Side-chain variants of a nanobody against a Bacteroidales protein

The target is a putative nucleotide-binding protein from Bacteroidales: MIKIIVDTNLWISFLIGKKISFLKTLFSNPDLEIYVCDNLIDEIKDVSSREKIRKYISENDVYETFRLIEMYCIYIPIGKKAVSPVRDAKDLYLLSLADTIPADYIITGDKDLLILQVHNQTNIIKYTDFLSIMAKE

The starting binder is a 119-residue nanobody, numbered sequentially along its chain: QVQLVESGGGVVQPGRSLRLSCAASGFPISTYKMGWYRQAPGKQRELVAYIFSVGGRLRYADSVKGRFTISRDNSKNTMYLQMNSLKPEDTAVYYCARNSVLEDDSAYWGQGTQVTVSS

A model of the two together, with the target as the first chain:
């Protein structure tokens, strides 16, 4: 089982692009476990509610995304905060989630996270790099 | 009023079995994804077993796979964790939880039940 975290901006990109193939790739793979926590869920809700985002996605699009998260993702409570030089508190919760699972990958476009490359046992990679890894299976 | 009450914990020798119960009230367990979590002293709370609301899908932590079985009885509104071949590393407080991302509170927790595996 490959244990992954998908960051908020990637979730939002799936919504804006209406890229059902990306969602099907994640949810249909029986070797993947996709994890969420309260902070991640709350951030997805917050970003998806912003006026400049809402011109690309409807309330129903957001609801359907949360239905997919409900159906396919595993909830983890975060206990211990990660120790890291990252300066953004929202990025710290992703590292804390990764430590708790423990996760194999954080999939993100966030340059502040990507520059770390690895946090403890968790690799931090772009979606395109993750697809390349899965293609070698 | 949502309430989850765990029971069935205790002190047992390695290799023995225990069955935990999570009695739910205030909601039908059949409509929510639910899980068992555990926390050993000085460690983070970790997932043990998970049951999704749709399709009867189950997930287990690697450390318990093949030894533990999650189930639920909707008529009794109760979730169970059958724990076989218990090891000292299974010693923890076990919590049941109800999860939903579709509601304001994404998780409701029970009070926990202690499981101690020692010779």
């Amino acid at each position: 089982m490959i244990k992954i975290i998908v960051d908020t901006n990637l979730w939002i990109s799936f919504l804006i692009g209406k890229k059902i193939s990306f969602l099907k790739t994640l949810f249909s793979n029986p070797d993947l476990e996709i994890y969420v926590c309260d902070n991640l869920i709350d951030e997805i809700k917050d970003v998806s509610s912003r006026e400049k985002i809402r011109k690309y996605i409807s309330e129903n699009d957001v609801y359907e995304t949360f239905r997919l998260i409900e159906m396919y993702c595993i909830y983890i409570p975060i206990g211990k905060k990660a120790v890291s030089p990252v300066r953004d508190a929202k990025d710290l919760y992703l590292l804390s989630l990764a430590d708790t699972i423990p996760a194999d990958y954080i999939i993100t476009g966030d340059k502040d996270l990507l520059i770390l490359q690895v946090h403890n046992q968790t690799n931090i990679i772009k979606y395109t790099d993750f697809l390349s890894i899965m293609a070698k299976e | 009023q949502v309430q989850l009450v765990e029971s069935g914990g205790g002190v047992v020798q390695p290799g023995r079995s225990l069955r935990l119960s999570c009695a739910a009230s205030g909601f039908p367990i059949s409509t929510y994804k639910m899980g068992w979590y555990r926390q050993a002293p000085g460690k983070q709370r970790e997932l043990v077993a998970y049951i999704f609301s749709v399709g009867g899908r189950l997930r287990y932590a690697d450390s318990v796979k093949g030894r533990f079985t999650i189930s639920r009885d909707n008529s009794k509104n109760t979730m169970y964790l059958q724990m076989n071949s218990l090891k000292p590393e299974d010693t923890a407080v076990y919590y049941c939880a109800r999860n939903s991302v579709l509601e304001d509170d994404s998780a409701y927790w029970g009070q926990g039940t202690q499981v101690t595996v020692s010779s």

The site combines a helical surface, including target Ile41, Phe66, Ile69 and Glu70, with a loop running from Cys73 to Ile78. The binder sets CDR3 against the helices, CDR2 around target Met71 to Ile74, and framework residues along the loop. Nothing here is measured: every structure and every effect on binding comes from a model. The starting design serves as the current lead until a variant outranks it.

S100N changes a CDR3 serine that only grazes target Glu70. The variant's predicted affinity decreases sharply, and serine stays. The model cannot place this binder reliably, so no contacts explain the loss, though the larger amide may lack room.

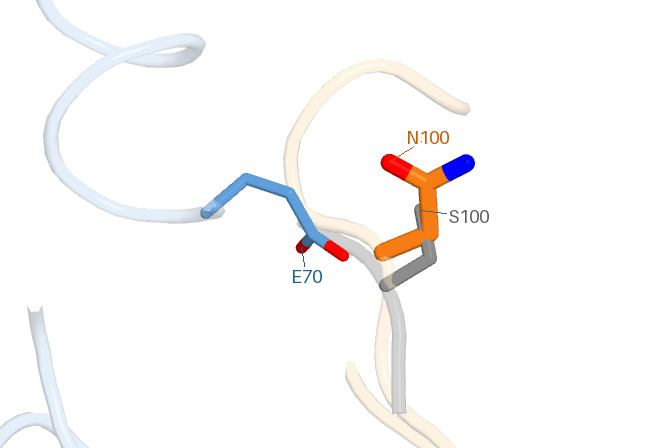
S100N beside target Glu70, with the old side chain gray, the new one orange and target residues blue. The close-ups each come from a single predicted structure, whose polar contacts are dashed; the description keeps to bonds found in a majority of the models.

F52Y/E103D alters a CDR2 phenylalanine resting on target Met71, Tyr72 and Ile74, and a CDR3 glutamate that brushes target Lys45. Relative to the current lead, modelled affinity falls, and the pair is dropped. The pose is uncertain, and either the added hydroxyl or the shortened acid could be responsible.

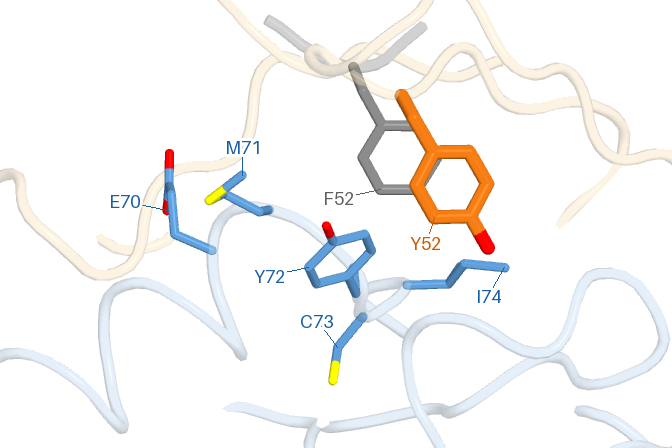
F52Y with target residues Glu70 to Ile74.

F52S removes that same ring from target Met71, Tyr72 and Ile74. Under this mutation, computed affinity moves far downward, so Phe52 remains. No dependable pose emerges, but serine is probably too small and polar to cover this hydrophobic patch.

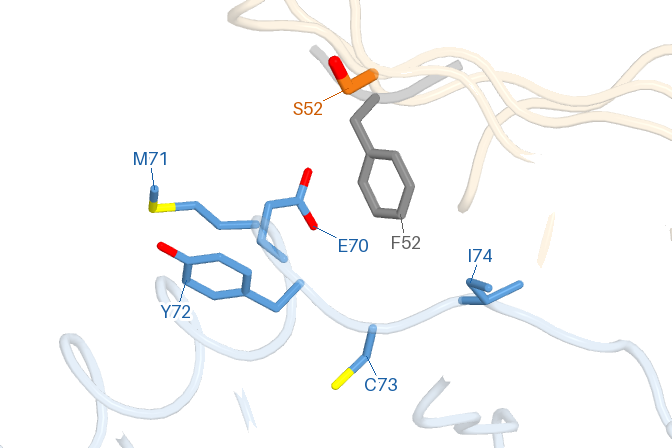
F52S laid onto the earlier pose, with target Met71, Tyr72 and Ile74.

S100H puts an imidazole in place of the serine at the edge of target Glu70. This binder is predicted to bind more weakly than the current lead and is set aside. Its placement is unresolved. Crowding is plausible, but histidine costs less than the smaller asparagine, so size cannot be the whole story.

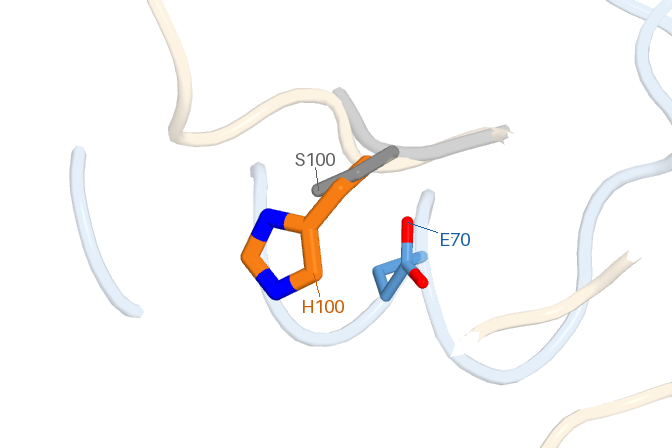
S100H next to target Glu70.

K33N shortens a CDR1 lysine that lies against target Glu70 and hydrogen bonds to the backbone of Glu70 and Cys73. The variant's predicted affinity increases greatly, and it becomes the current lead. Binder Asn33 bonds to the backbone of target Glu70 and Met71. The backbones of binder Val101 and Glu103 gain bonds to target Lys45, while binder Asn99 leaves target Tyr75. A short, neutral amide may satisfy the target backbone without the cost of confining a long, charged chain.

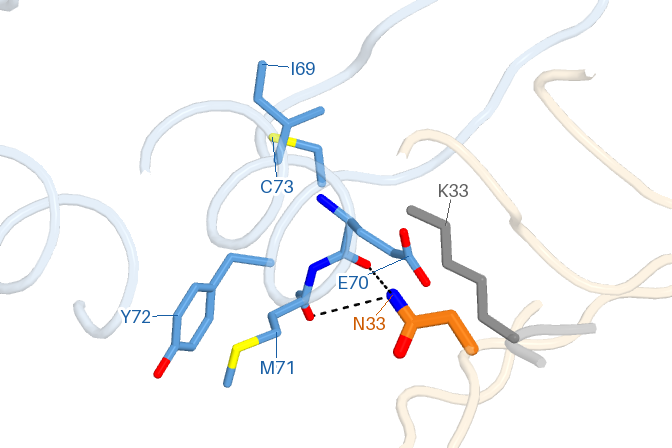
K33N with target Glu70, Met71 and Cys73.

R57Y/L102H replaces a CDR2 arginine, now bonded to the backbone of target Leu32, and a CDR3 leucine touching target Tyr63, Phe66, Arg67 and Glu70. Expected affinity falls steeply, and neither mutation is kept. The binder shifts: its Tyr57 finds no lasting partner, and its His102 hydrogen bonds to target Glu70 but loses Arg67. Binder Asn33, Val101 and Trp109 also lose contacts, suggesting a broad disturbance that cannot be assigned to one mutation.

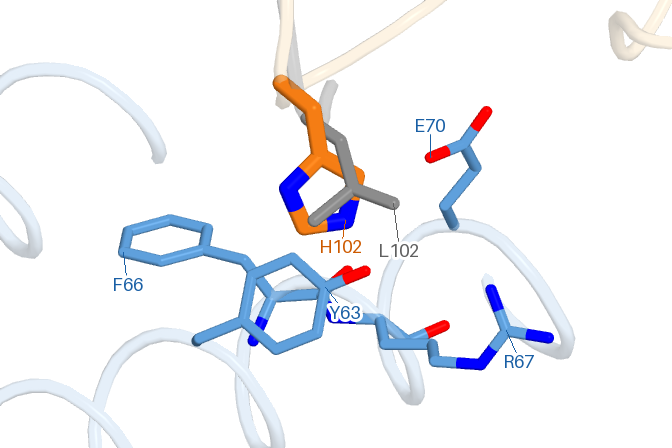
L102H among target Tyr63, Phe66, Arg67 and Glu70.

Y50F/S100T removes the hydroxyl from a CDR2 tyrosine on target Ile74 and adds a methyl to the serine near target Glu70. Computed affinity hardly moves, and the current lead is unchanged. Binder Phe50 still covers target Ile74, binder Thr100 hydrogen bonds to target Glu70, and binder Asn99 regains target Tyr75. Both conservative changes seem tolerated, although opposing effects could cancel.

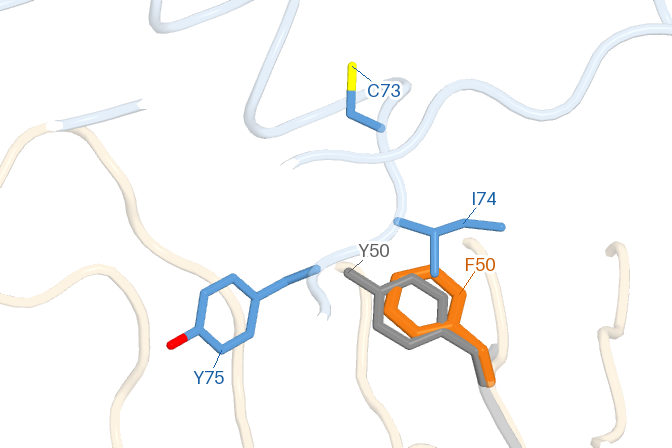
Y50F with target Cys73, Ile74 and Tyr75.

V101I/S106I enlarges two CDR3 residues. Val101 sits among target Ile41, Phe66, Ile69 and Glu70, while Ser106 hydrogen bonds to target Asp38 and touches Tyr75. This binder is predicted to bind more strongly and becomes the current lead, with K33N retained. Ile101 keeps the valine's partners, and Ile106 trades the hydrogen bond for packing against target Asp38, Ile41 and Tyr75. Elsewhere, binder Gln44 and Phe52 gain contacts while Asn33 and Leu102 lose some. Fuller nonpolar coverage around target Ile41 is a likely reason, but neither isoleucine can be credited alone.

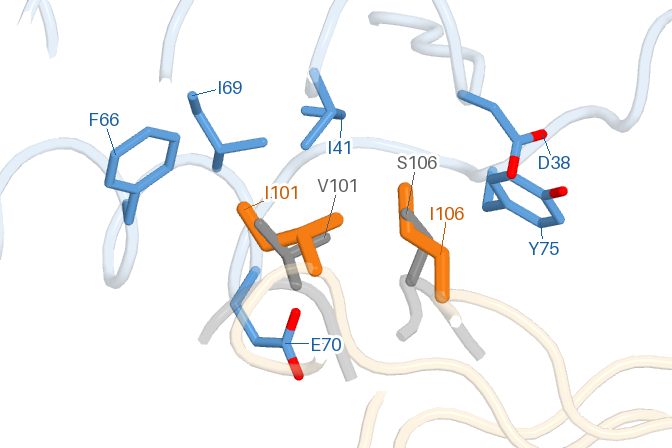
V101I/S106I with target Asp38, Ile41, Phe66, Ile69, Glu70 and Tyr75.

L102E puts an acid in place of the leucine, which now only skims target Phe66 and Glu70. The variant's modelled affinity decreases greatly, and leucine is retained. Without a trustworthy pose, repulsion from target Glu70 is a reasonable guess but no more.

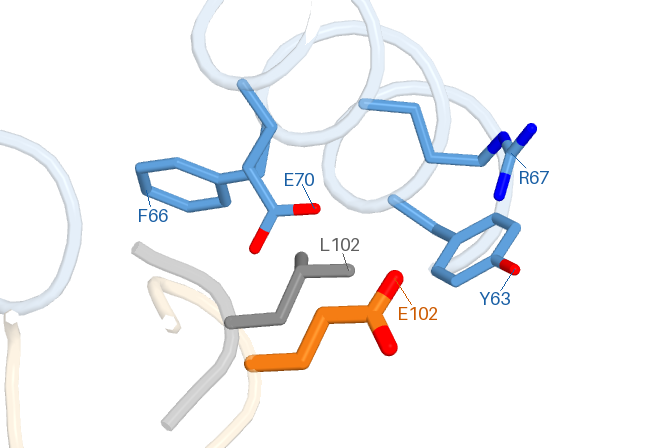
L102E near target Tyr63, Phe66, Arg67 and Glu70.

S100G strips away a serine that, in the current lead, hydrogen bonds to target Glu70. Predicted affinity falls, so the mutation is not carried forward. Glycine makes only glancing contact with that glutamate, and among other rearrangements binder Gln44 releases target Lys80. The missing bond and a more flexible CDR3 may both contribute.

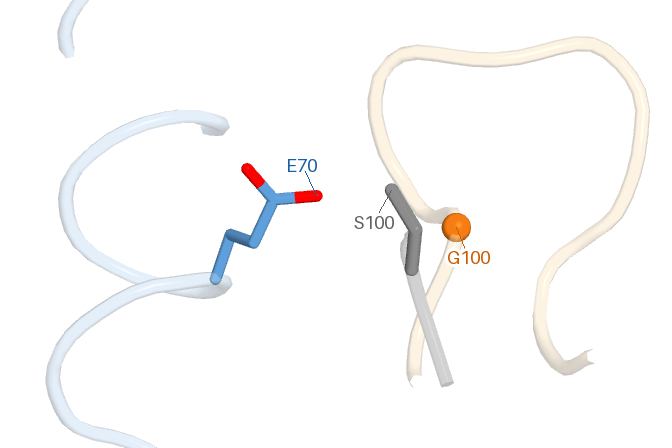
S100G beside target Glu70.

I101W introduces an indole where isoleucine nestles among target Ile41, Phe66, Ile69 and Glu70. Computed affinity moves steeply downward, and Ile101 stays. Tryptophan reaches target Val36 and Tyr75 but gives up Phe66 and the backbone bond to Lys45. The ring probably fits the hollow poorly, even though it finds new neighbours.

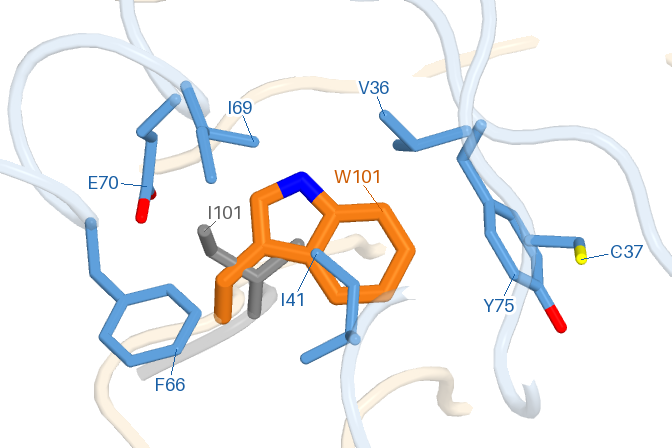
I101W with target Val36, Ile41, Phe66, Ile69, Glu70 and Tyr75.

S100Y swaps the serine bonded to target Glu70 for an aromatic residue that also bears a hydroxyl. This binder is expected to bind far more weakly than the current lead and is discarded. Its pose is unreliable, but a hydroxyl at the end of a bulky ring presumably cannot stand in for one close to the backbone.

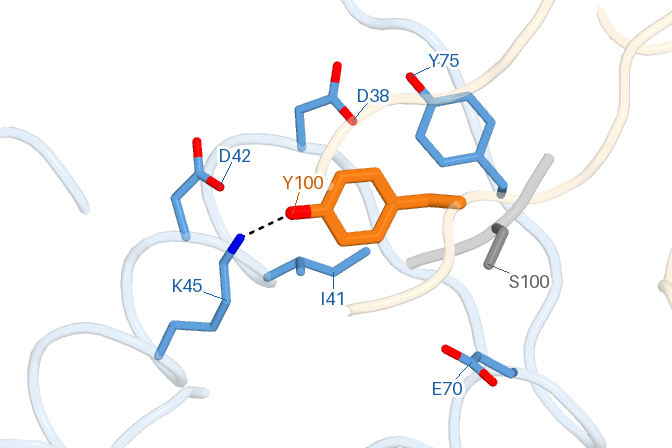
S100Y with target Asp38, Ile41, Lys45, Glu70 and Tyr75.

F52R/I101L changes the phenylalanine spanning target Met71 to Ile74 and the isoleucine against target Ile41, Phe66, Ile69 and Glu70. The variant's predicted affinity decreases sharply, leaving the current lead in place. The model settles on no clear arrangement. Losing the ring would be consistent with F52S, but leucine's different branching may matter too.

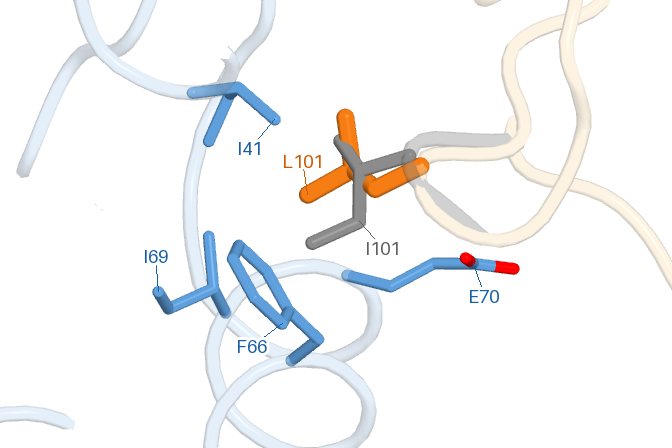
I101L among target Ile41, Phe66, Ile69 and Glu70.

N99Y/L102W brings two aromatics into CDR3, replacing an asparagine on target Tyr75 and the leucine lightly touching target Phe66 and Glu70. Modelled affinity falls a long way, and both are dropped. The combined bulk may distort the loop, but there is no reliable structure to show it.

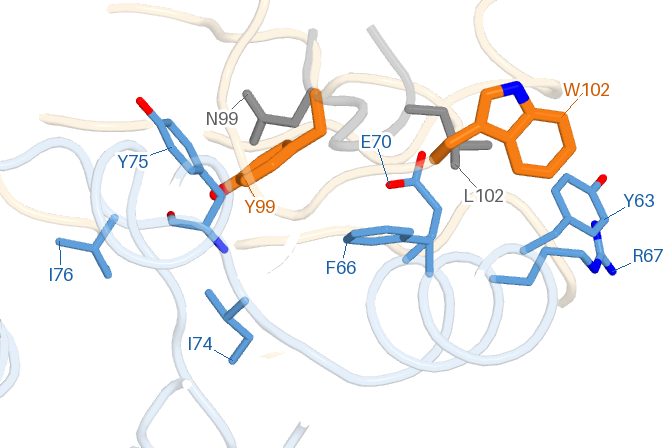
N99Y/L102W laid onto the earlier pose, with target Phe66, Glu70 and Tyr75.

N99V makes the residue against target Tyr75 nonpolar at a similar size. Computed affinity moves upward, and this variant becomes the current lead. Valine touches the same tyrosine, so the contacts alone do not explain the gain. It may suit the aromatic ring better than an amide does, or stiffen the base of CDR3.

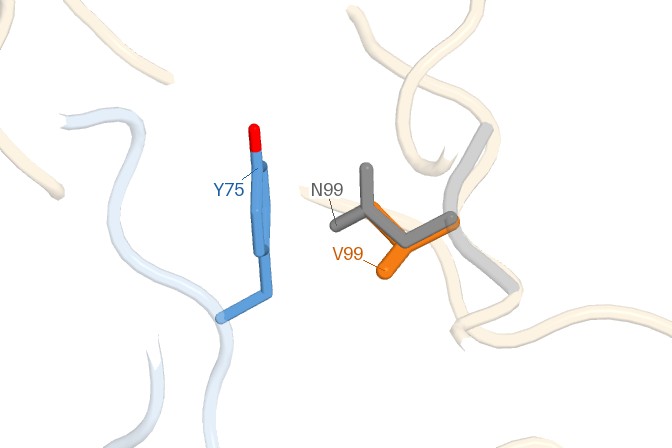
N99V against target Tyr75.

V99Y exchanges that valine on target Tyr75 for a large ring. This binder is predicted to bind more weakly than the current lead, so valine stays. Binder Tyr99 touches target Ile41 as well as Tyr75, and binder Leu102 and Glu103 gain contacts, but binder Ile106 loses its hold on target Tyr75. The ring seems to compete for space that Ile106 already fills.

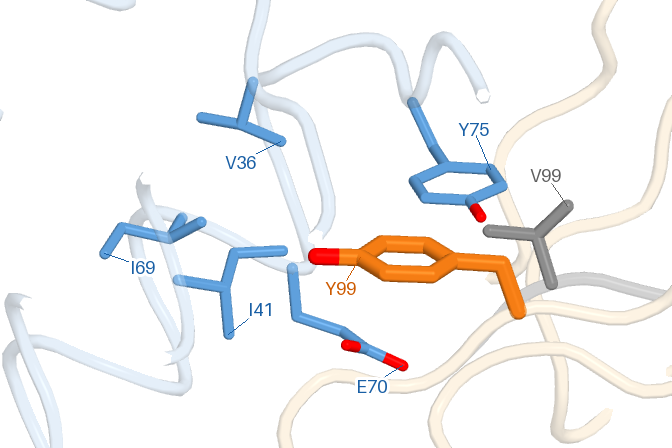
V99Y with target Val36, Ile41, Ile69, Glu70 and Tyr75.

The best design overall is K33N/N99V/V101I/S106I, with a confidently modelled interface and predicted binding far stronger than at the start: QVQLVESGGGVVQPGRSLRLSCAASGFPISTYNMGWYRQAPGKQRELVAYIFSVGGRLRYADSVKGRFTISRDNSKNTMYLQMNSLKPEDTAVYYCARVSILEDDIAYWGQGTQVTVSS

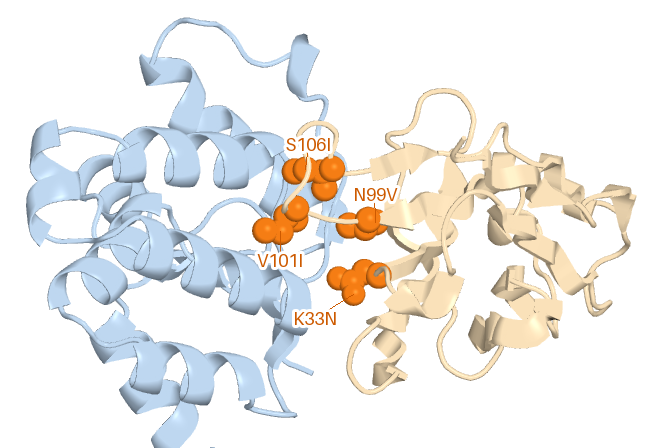
The final complex, with the target pale blue, the binder pale orange and the side chains that differ from the start as orange spheres.

For this target, the predictions favor compact, branched hydrophobic residues in CDR3: Ile101 among target Ile41, Phe66 and Ile69, with Val99 and Ile106 on target Tyr75. Around target Glu70 they favor small, neutral hydrogen bonders, namely binder Asn33 and Ser100, with threonine apparently tolerated at 100. In CDR2 they favor Phe52 across target Met71 to Ile74, while either tyrosine or phenylalanine at binder position 50 covers target Ile74. The framework completes the modelled interface, with binder Tyr37, Arg45 and Trp109 on target Pro77 and binder Asp62 paired with target Lys3, though no variant tests these.

The predictions argue against large rings at binder positions 99 to 101, glycine or asparagine at 100, serine at 52, and glutamate at 102. They favor a close fit over a side chain that simply reaches more of the target.